User: The target is an HTH DeoR-type domain-containing protein from Natronococcus, possibly just one domain of it.

Target sequence: MHSELRVRRYTLWKRYILEGDTYSEVITELADEYEVTEDTIRNDLTTMEEWLPKLYRAREVHEASALLALQENRHRLQQMAGEAREAEALDLELRIRKELTRTLNREEELTPAVDFTPEQDRMGALLEEMDQS

Starting binder, a 70-residue minibinder: SMSPAERRFLRQLYPLIRQLIKQILRDKRDDEALADASPEAKAASEERGKRIRRSLARQINRAYLRYLNA

Folding the sequences together gives this model.
Amino acid sequence: MHSELRVRRYTLWKRYILEGDTYSEVITELADEYEVTEDTIRNDLTTMEEWLPKLYRAREVHEASALLALQENRHRLQQMAGEAREAEALDLELRIRKELTRTLNREEELTPAVDFTPEQDRMGALLEEMDQS
Amino acid sequence: SMSPAERRFLRQLYPLIRQLIKQILRDKRDDEALADASPEAKAASEERGKRIRRSLARQINRAYLRYLNA
Repeated sequence: MHSELRVRRYTLWKRYILEGDTYSEVITELADEYEVTEDTIRNDLTTMEEWLPKLYRAREVHEASALLALQENRHRLQQMAGEAREAEALDLELRIRKELTRTLNREEELTPAVDFTPEQDRMGALLEEMDQS
Repeated sequence: SMSPAERRFLRQLYPLIRQLIKQILRDKRDDEALADASPEAKAASEERGKRIRRSLARQINRAYLRYLNA
């Protein structure tokens, strides 16, 4: 997959699916941002079966997606551990913190393999925003 | 050369993508049908679509996490 094409399709996935932009907003804004026709963006959306599996299988996107998934899981486990501690459910808190440790170890295994970019920082923020809704 | 874990992931992923495409087509039809609707009706429709897309994305991410942990 061409890297520029991959970035556009990843951005589409992020904005439309994760950020929850409306159909009209994502079509207009991405067509303008990437200097393509609106039909090109509409085709990306309806052909997702052709490229999304490839995006998850690409090493760079696979590792970035894995890191973001692990970061989302870490954030939720941190929240759950705090709630368990406040409720004085200490056995539950211990189980949550054991899983938190496994997640942190996995994140550390992936961090050197992933280029840090502004897109990576935005994904973490968006996943936290999704949890607030 | 595809591992059993990767094959299992793709088997879970494709049905979820198909459900997501169905929702995308519904979002398109709703956007067109509600072009003249009140802001409140538009917002309600957009929020329902957003919830469904996020639910499917979470299912995809859970399937992906299972693949990573396999």

What is the site like?

Model: It is mostly helical. Target Trp13, Tyr16, Ile17, Leu18, Met48, Leu52, Pro53 and Tyr56 offer nonpolar surface, alongside charged Glu49 and Arg57 and a loop from Gly20 to Thr22. The binder meets it with two helices, the first running through Asp31 and the second including Glu46 to Leu68. All structures and effects here are computed, not measured, with each outcome reflecting how a structure prediction rates the interface.

User: What does K28Q/K50R do?

Model: Predicted affinity rises, making this design the current lead. Binder Gln28 rests on target Tyr23 as lysine did. Arg50 keeps the contact with target Gly20 and adds a hydrogen bond to its backbone. That may help, although binder Asp31 and Arg54 lose hydrogen bonds and neither substitution is tested alone.

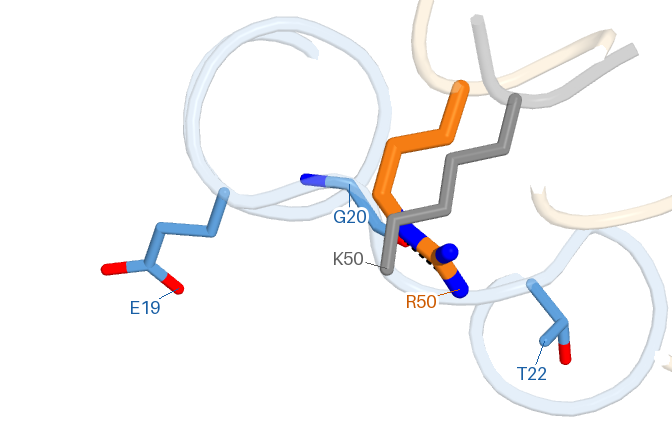
K50R near target Glu19, Gly20 and Thr22, with the old side chain gray, the new one orange and target residues blue. Each close-up shows one of several predicted models, with close polar atoms joined by dashes; the text goes by what most predictions agree on, which may be fewer bonds.

User: And F9W/Y14F/R54L/A57G on top of that?

Model: This is a better predicted binder and becomes the current lead. Binder Trp9 spans target Tyr56 and Arg57, while Phe14 keeps tyrosine's contacts with target Glu49 and Pro53, suggesting the hydroxyl is dispensable. Binder Leu54 settles against target Leu18 and Glu19, where arginine had little contact, and Gly57, like alanine, only grazes the target. The pose also moves, so the credit cannot be divided.

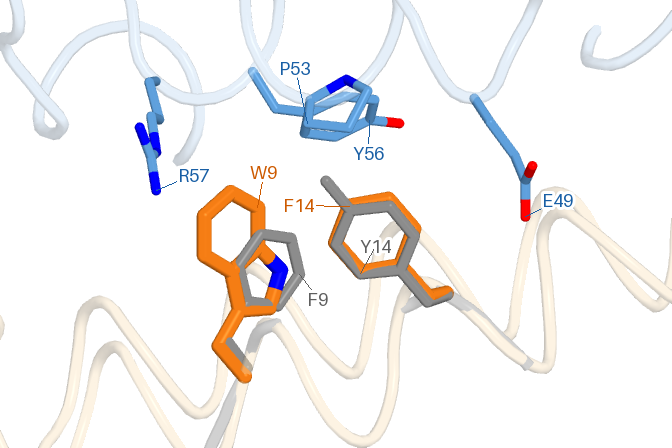
Y14F and F9W near target Glu49, Pro53, Tyr56 and Arg57, with the old binder laid onto the new pose.

User: What about M2Q/I24L/E46L/N61A?

Model: Predicted affinity falls sharply, and no reliable complex emerges. In the current lead, binder Ile24 lies against target Tyr16 and Leu45, Glu46 meets target Thr22, and Asn61 hydrogen-bonds to target Tyr56. Disturbing any of these could matter, whereas binder Met2 has no lasting contact to lose.

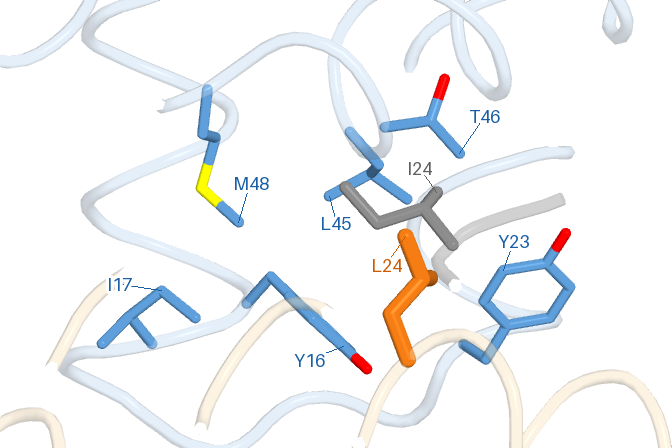
I24L with target Tyr16, Ile17, Tyr23, Leu45, Thr46 and Met48.

User: How does R50T/N61W fare?

Model: It is predicted to weaken binding greatly. Binder Thr50 still touches target Gly20 and hydrogen-bonds to its backbone. Trp61, however, only brushes target Tyr56, and both asparagine's hydrogen bond and binder Tyr64's bond to that residue's backbone disappear. The bulky ring may suit this spot poorly.

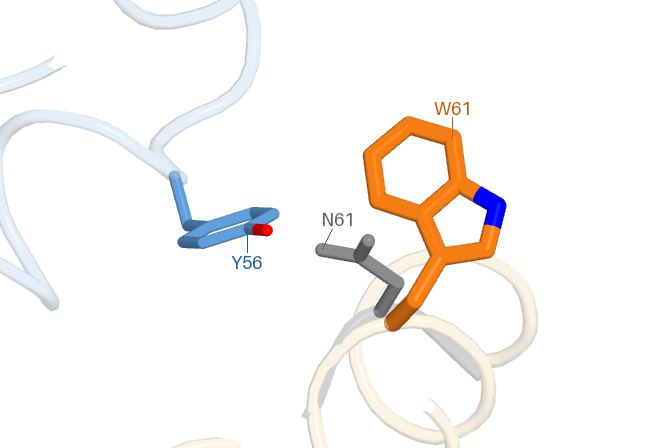
N61W beside target Tyr56, with the old binder laid onto the new pose.

User: What happens with F14K/I21V/L25F/L54M?

Model: The design is a poorer predicted binder. Binder Lys14 gives up phenylalanine's packing on target Glu49 and Pro53, hardly reaching Glu49 despite its opposite charge. Val21 stays marginal, while Phe25 gains target Thr46 and Met54 adds target Gly20. Those gains may not repay the lost ring.

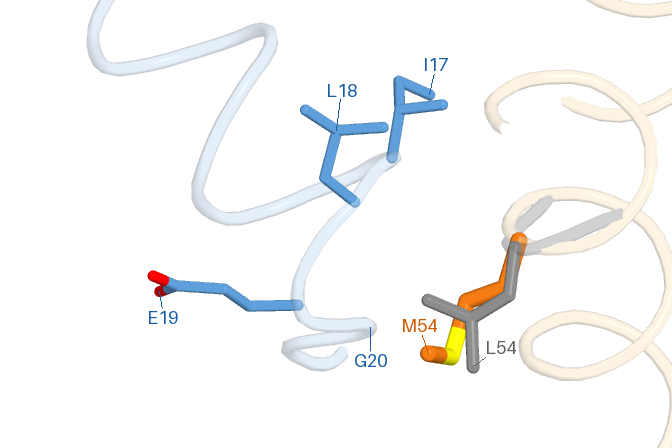
L54M near target Ile17, Leu18, Glu19 and Gly20, with the old binder laid onto the new pose.

User: And I21E/Y64I?

Model: Predicted affinity falls steeply. Binder Glu21 puts a negative charge beside target Glu49, which probably repels it. Ile64 still touches target Tyr56 but lacks tyrosine's hydrogen bond to that backbone. The binder repositions, and its Glu6 loses a salt bridge to target Arg57.

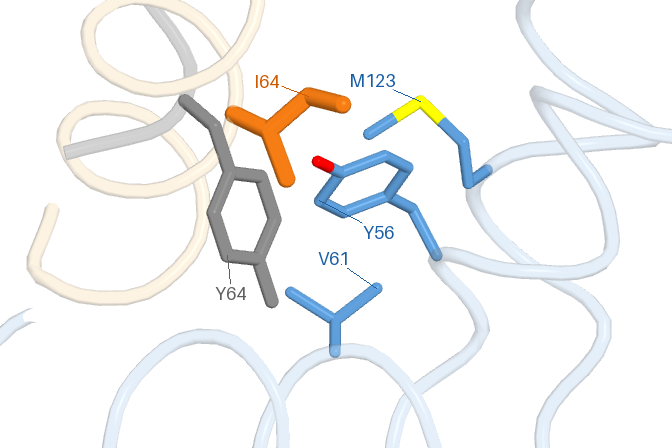
Y64I with target Tyr56, Val61 and Met123, with the old binder laid onto the new pose.

User: What does I17R/L20D do?

Model: It is expected to reduce affinity drastically, leaving no trustworthy pose. In the current lead, binder Ile17 nestles among target Met48, Glu49, Leu52 and Pro53, and Leu20 covers target Trp13 and Ile17. Burying charges in this largely nonpolar patch is probably costly, since they must shed water.

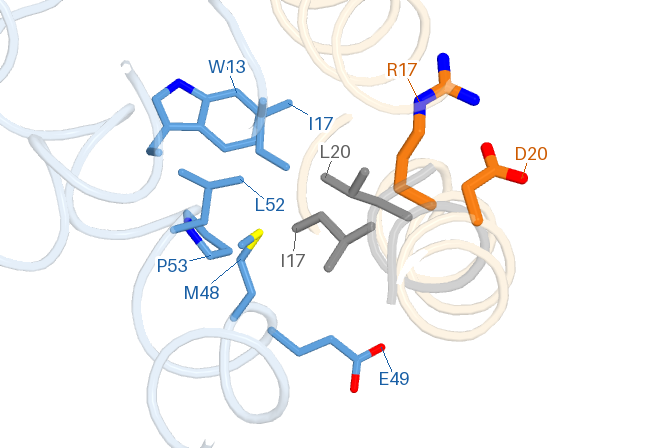
I17R and L20D laid onto the earlier pose, near target Trp13, Ile17, Met48, Glu49, Leu52 and Pro53.

User: How about R18K/L20M/D27E/N61Q?

Model: This is a much poorer predicted binder. Binder Lys18 drops arginine's salt bridge to target Glu49, and Glu27 loses aspartate's hydrogen bond to target Tyr16. Met20 retains leucine's contacts, and Gln61 still bonds to target Tyr56. The lost polar pairs suggest that reach and geometry matter as well as charge.

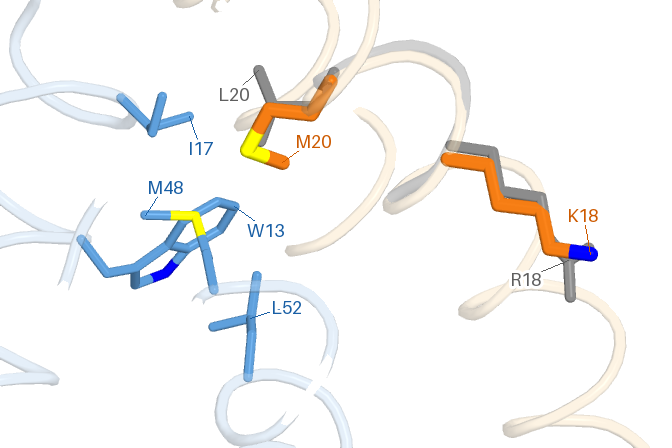
L20M and R18K with target Trp13, Ile17, Met48 and Leu52, with the old binder laid onto the new pose.

User: What comes of E6L/L13S/E46D/R53K?

Model: Predicted affinity falls a long way. Binder Leu6 cannot form glutamate's salt bridge with target Arg57, and Ser13 leaves target Pro53, though Asp46 still meets target Thr22. Binder Arg53 bonds to the backbone of target Tyr16, Gly20 and Asp21, but lysine keeps only Asp21. Any of these losses could contribute.

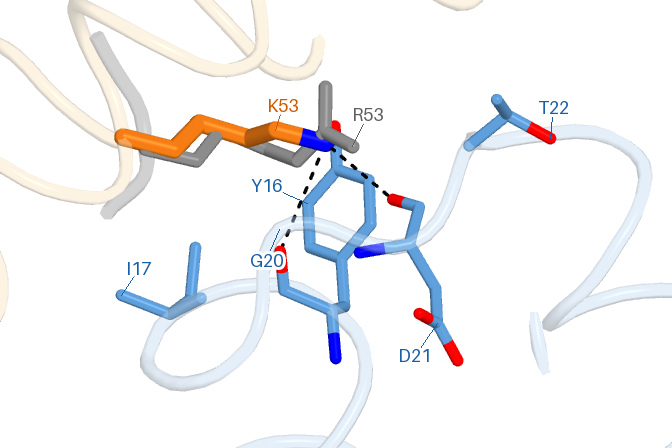
R53K near target Tyr16, Ile17, Gly20, Asp21 and Thr22, with the old binder laid onto the new pose.

User: And R18T/L25A/D31R/N61M?

Model: The set is predicted to weaken binding severely. Binder Thr18 forfeits the salt bridge to target Glu49, and Met61 trades the hydrogen bond with target Tyr56 for packing on it and target Leu18. Ala25 loses only a faint contact, and Arg31 stays on target Tyr23, so the missing polar bonds seem likelier causes.

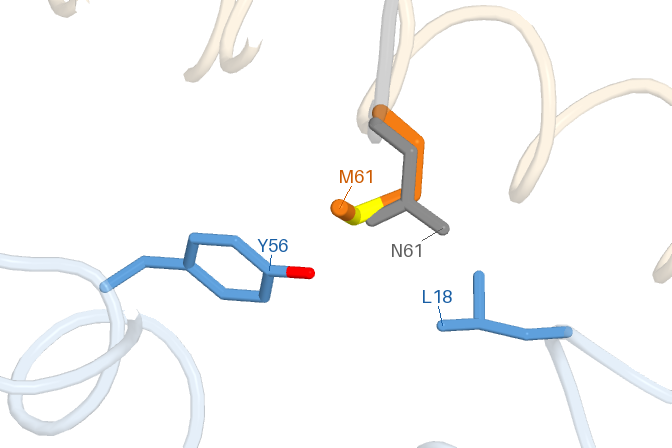
N61M with target Leu18 and Tyr56, with the old binder laid onto the new pose.

User: What about W9F/I60V?

Model: The pair is expected to enhance affinity and becomes the current lead. Binder Phe9, the starting residue again, keeps target Tyr56 but lets go of Arg57. Val60 touches target Trp13 and Tyr56 just as isoleucine did. Smaller side chains may fit more easily around Tyr56, but the contacts do not explain the gain.

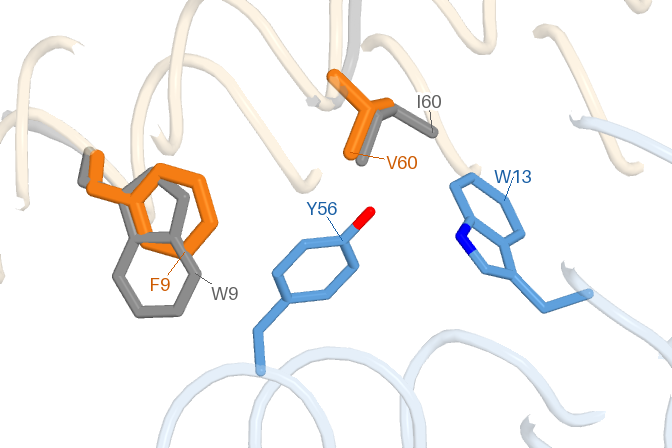
I60V and W9F near target Trp13 and Tyr56, with the old binder laid onto the new pose.

User: How does L10M/L65Q compare?

Model: Predicted affinity is essentially unchanged, so the current lead stays. Binder Leu10 only skims target Pro53, whereas methionine lies against Pro53, Arg57 and Met130. Binder position 65 has no stable contact with either side chain.

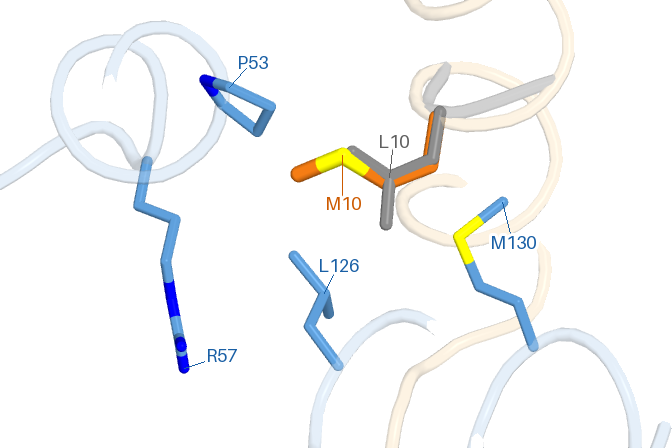
L10M near target Pro53, Arg57, Leu126 and Met130, with the old binder laid onto the new pose.

User: And A5P/L10M?

Model: Predicted affinity holds about level, and neither substitution is kept. Binder Pro5, like alanine, stays clear of the target, while Met10 reaches target Pro53, Arg57, Leu127 and Met130. Both Met10 designs suggest that extra contact at this edge adds little.

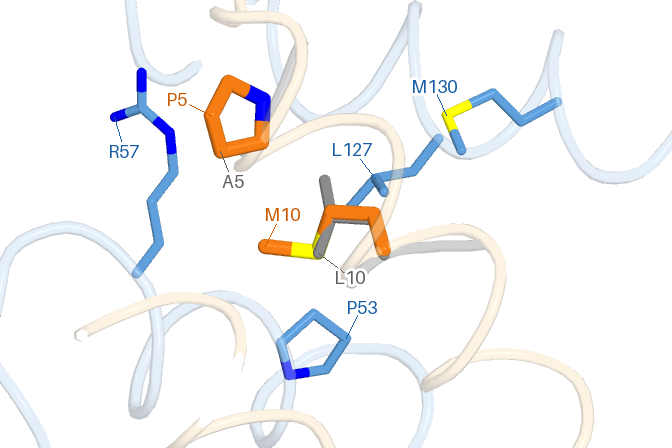
L10M and A5P with target Pro53, Arg57, Leu127 and Met130, with the old binder laid onto the new pose.

User: What does E6D/L10V/V60Q/R66Q do?

Model: It yields a far poorer predicted binder, in a different pose. Binder Asp6 pairs with target Arg122 instead of Arg57, and Val10 moves onto target Leu126 and Met130. Gln60 exchanges valine's packing on target Trp13 and Tyr56 for a hydrogen bond to Tyr56, while position 66 remains uninvolved. The new contacts apparently cannot replace the original ones.

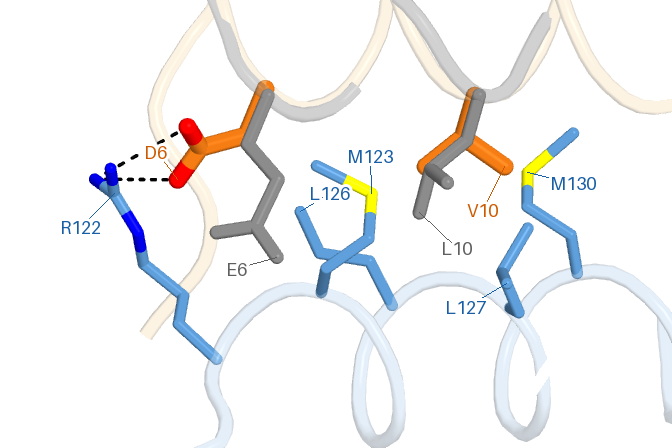
L10V and E6D near target Arg122, Met123, Leu126, Leu127 and Met130, with the old binder laid onto the new pose.

User: How about P15Y/I24M/L25H/Y64V?

Model: Predicted affinity falls markedly. Binder Met24 adds target Tyr23 to isoleucine's contacts, while positions 15 and 25 still touch little or nothing. Val64 scarcely reaches target Tyr56, the pose changes, and binder Glu6 loses its salt bridge. As with Y64I, removing the aromatic ring may loosen this end.

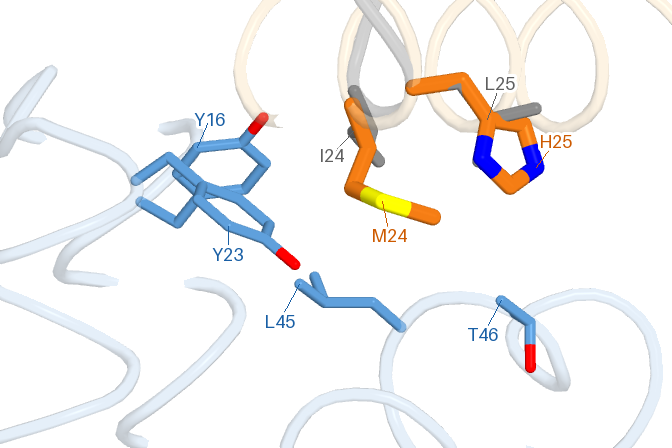
I24M and L25H with target Tyr16, Tyr23, Leu45 and Thr46, with the old binder laid onto the new pose.

User: And L13K/I17R?

Model: These are expected to reduce affinity greatly, and no dependable complex is predicted. In the current lead, binder Leu13 and Ile17 both lie on target Pro53. Long, charged replacements probably disrupt that nonpolar contact, though Arg17 is never tested alone.

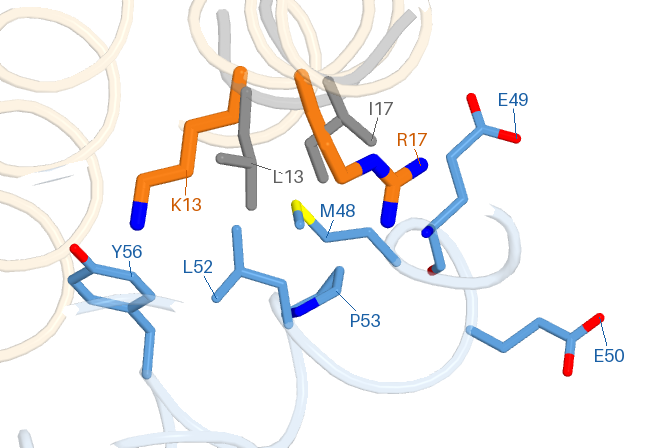
I17R and L13K laid onto the earlier pose, near target Met48, Glu49, Leu52, Pro53 and Tyr56.

User: What happens with Q28V/V60M?

Model: Predicted affinity falls heavily. Binder Val28 stays on target Tyr23, but Met60 keeps only target Trp13, losing valine's contact with Tyr56. Binder Ile17 also parts from target Met48, and Leu20 from target Trp13. The longer methionine may push the surfaces apart.

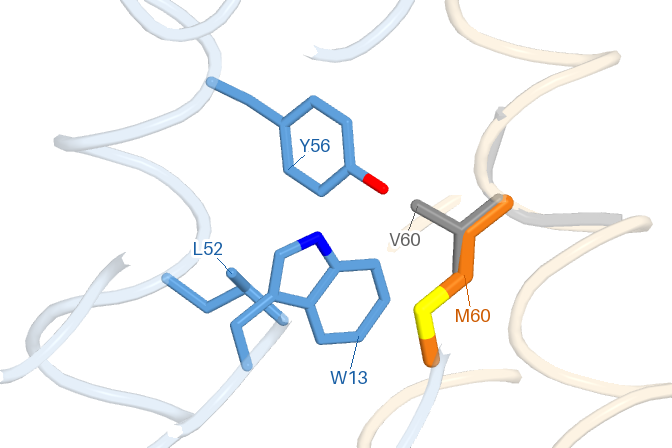
V60M near target Trp13, Leu52 and Tyr56, with the old binder laid onto the new pose.

User: What about R53L/V60Y?

Model: The pair is predicted to weaken binding substantially. Binder Leu53 keeps arginine's packing on target Tyr16 and Ile17 but cannot make its hydrogen bonds. Tyr60 loses target Tyr56, and the pose moves, breaking binder Arg18's salt bridge and Asn61's hydrogen bond. Both lost bonding and added bulk could be responsible.

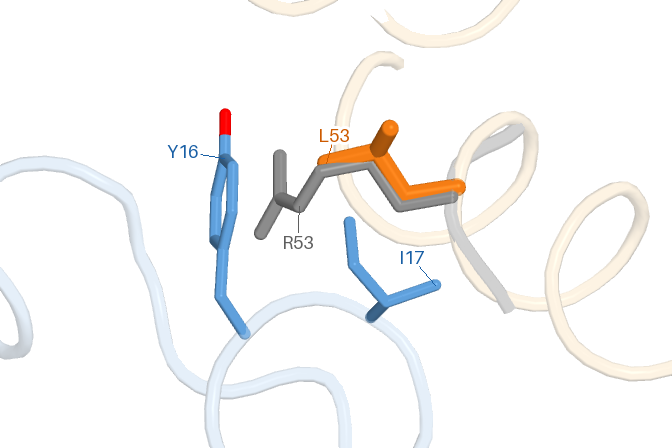
R53L beside target Tyr16 and Ile17, with the old binder laid onto the new pose.

User: And R53Y/L65W?

Model: This is a poorer predicted binder. Binder Tyr53 lies on target Tyr16 and Ile17 without arginine's backbone bonds, and Asp27 loses its bond to target Tyr16. Binder Trp65, like leucine, makes no lasting contact, so position 53 is the likelier cause.

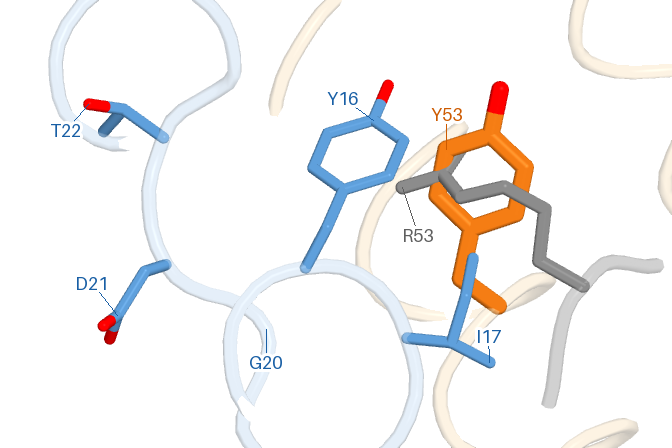
R53Y with target Tyr16, Ile17, Gly20, Asp21 and Thr22.

User: Which design is best overall?

Model: The one reached with W9F/I60V, a far better predicted binder than the start, with a confidently modelled interface. Its net substitutions are Y14F/K28Q/K50R/R54L/A57G/I60V.

Final sequence: SMSPAERRFLRQLFPLIRQLIKQILRDQRDDEALADASPEAKAASEERGRRIRLSLGRQVNRAYLRYLNA

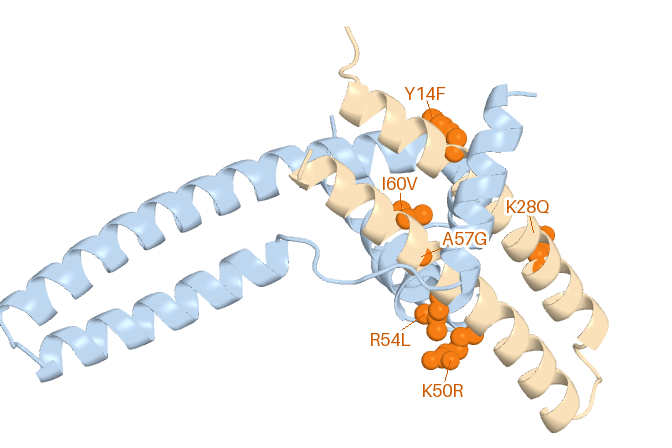
The whole final complex, with the target pale blue, the binder pale orange and side chains that differ from the start as orange spheres.

User: So what does this target want from a binder?

Model: Substitutions come in groups, so each position's role is inferred. The predictions favor a nonpolar stripe on the binder's first helix: Leu13, Phe14 and Ile17 around target Pro53, Leu20 on target Trp13 and Ile17, and Ile24 on target Tyr16 and Leu45. Around target Tyr56, they favor aromatic binder Phe9 and Tyr64, compact Val60 and hydrogen-bonding Asn61.

They also favor precise polar partners: binder Glu6 for target Arg57, Arg18 for target Glu49, and Asp27 for target Tyr16. At the target's loop, binder Arg53 supplies backbone hydrogen bonds, flanked by Arg50 and Leu54.

They disfavor charges in the nonpolar stripe, an acid beside target Glu49, long or bulky side chains at binder position 60, and replacing binder Arg53 or Asn61, even with close relatives. Extra contacts toward the target's C-terminal end bring no predicted gain.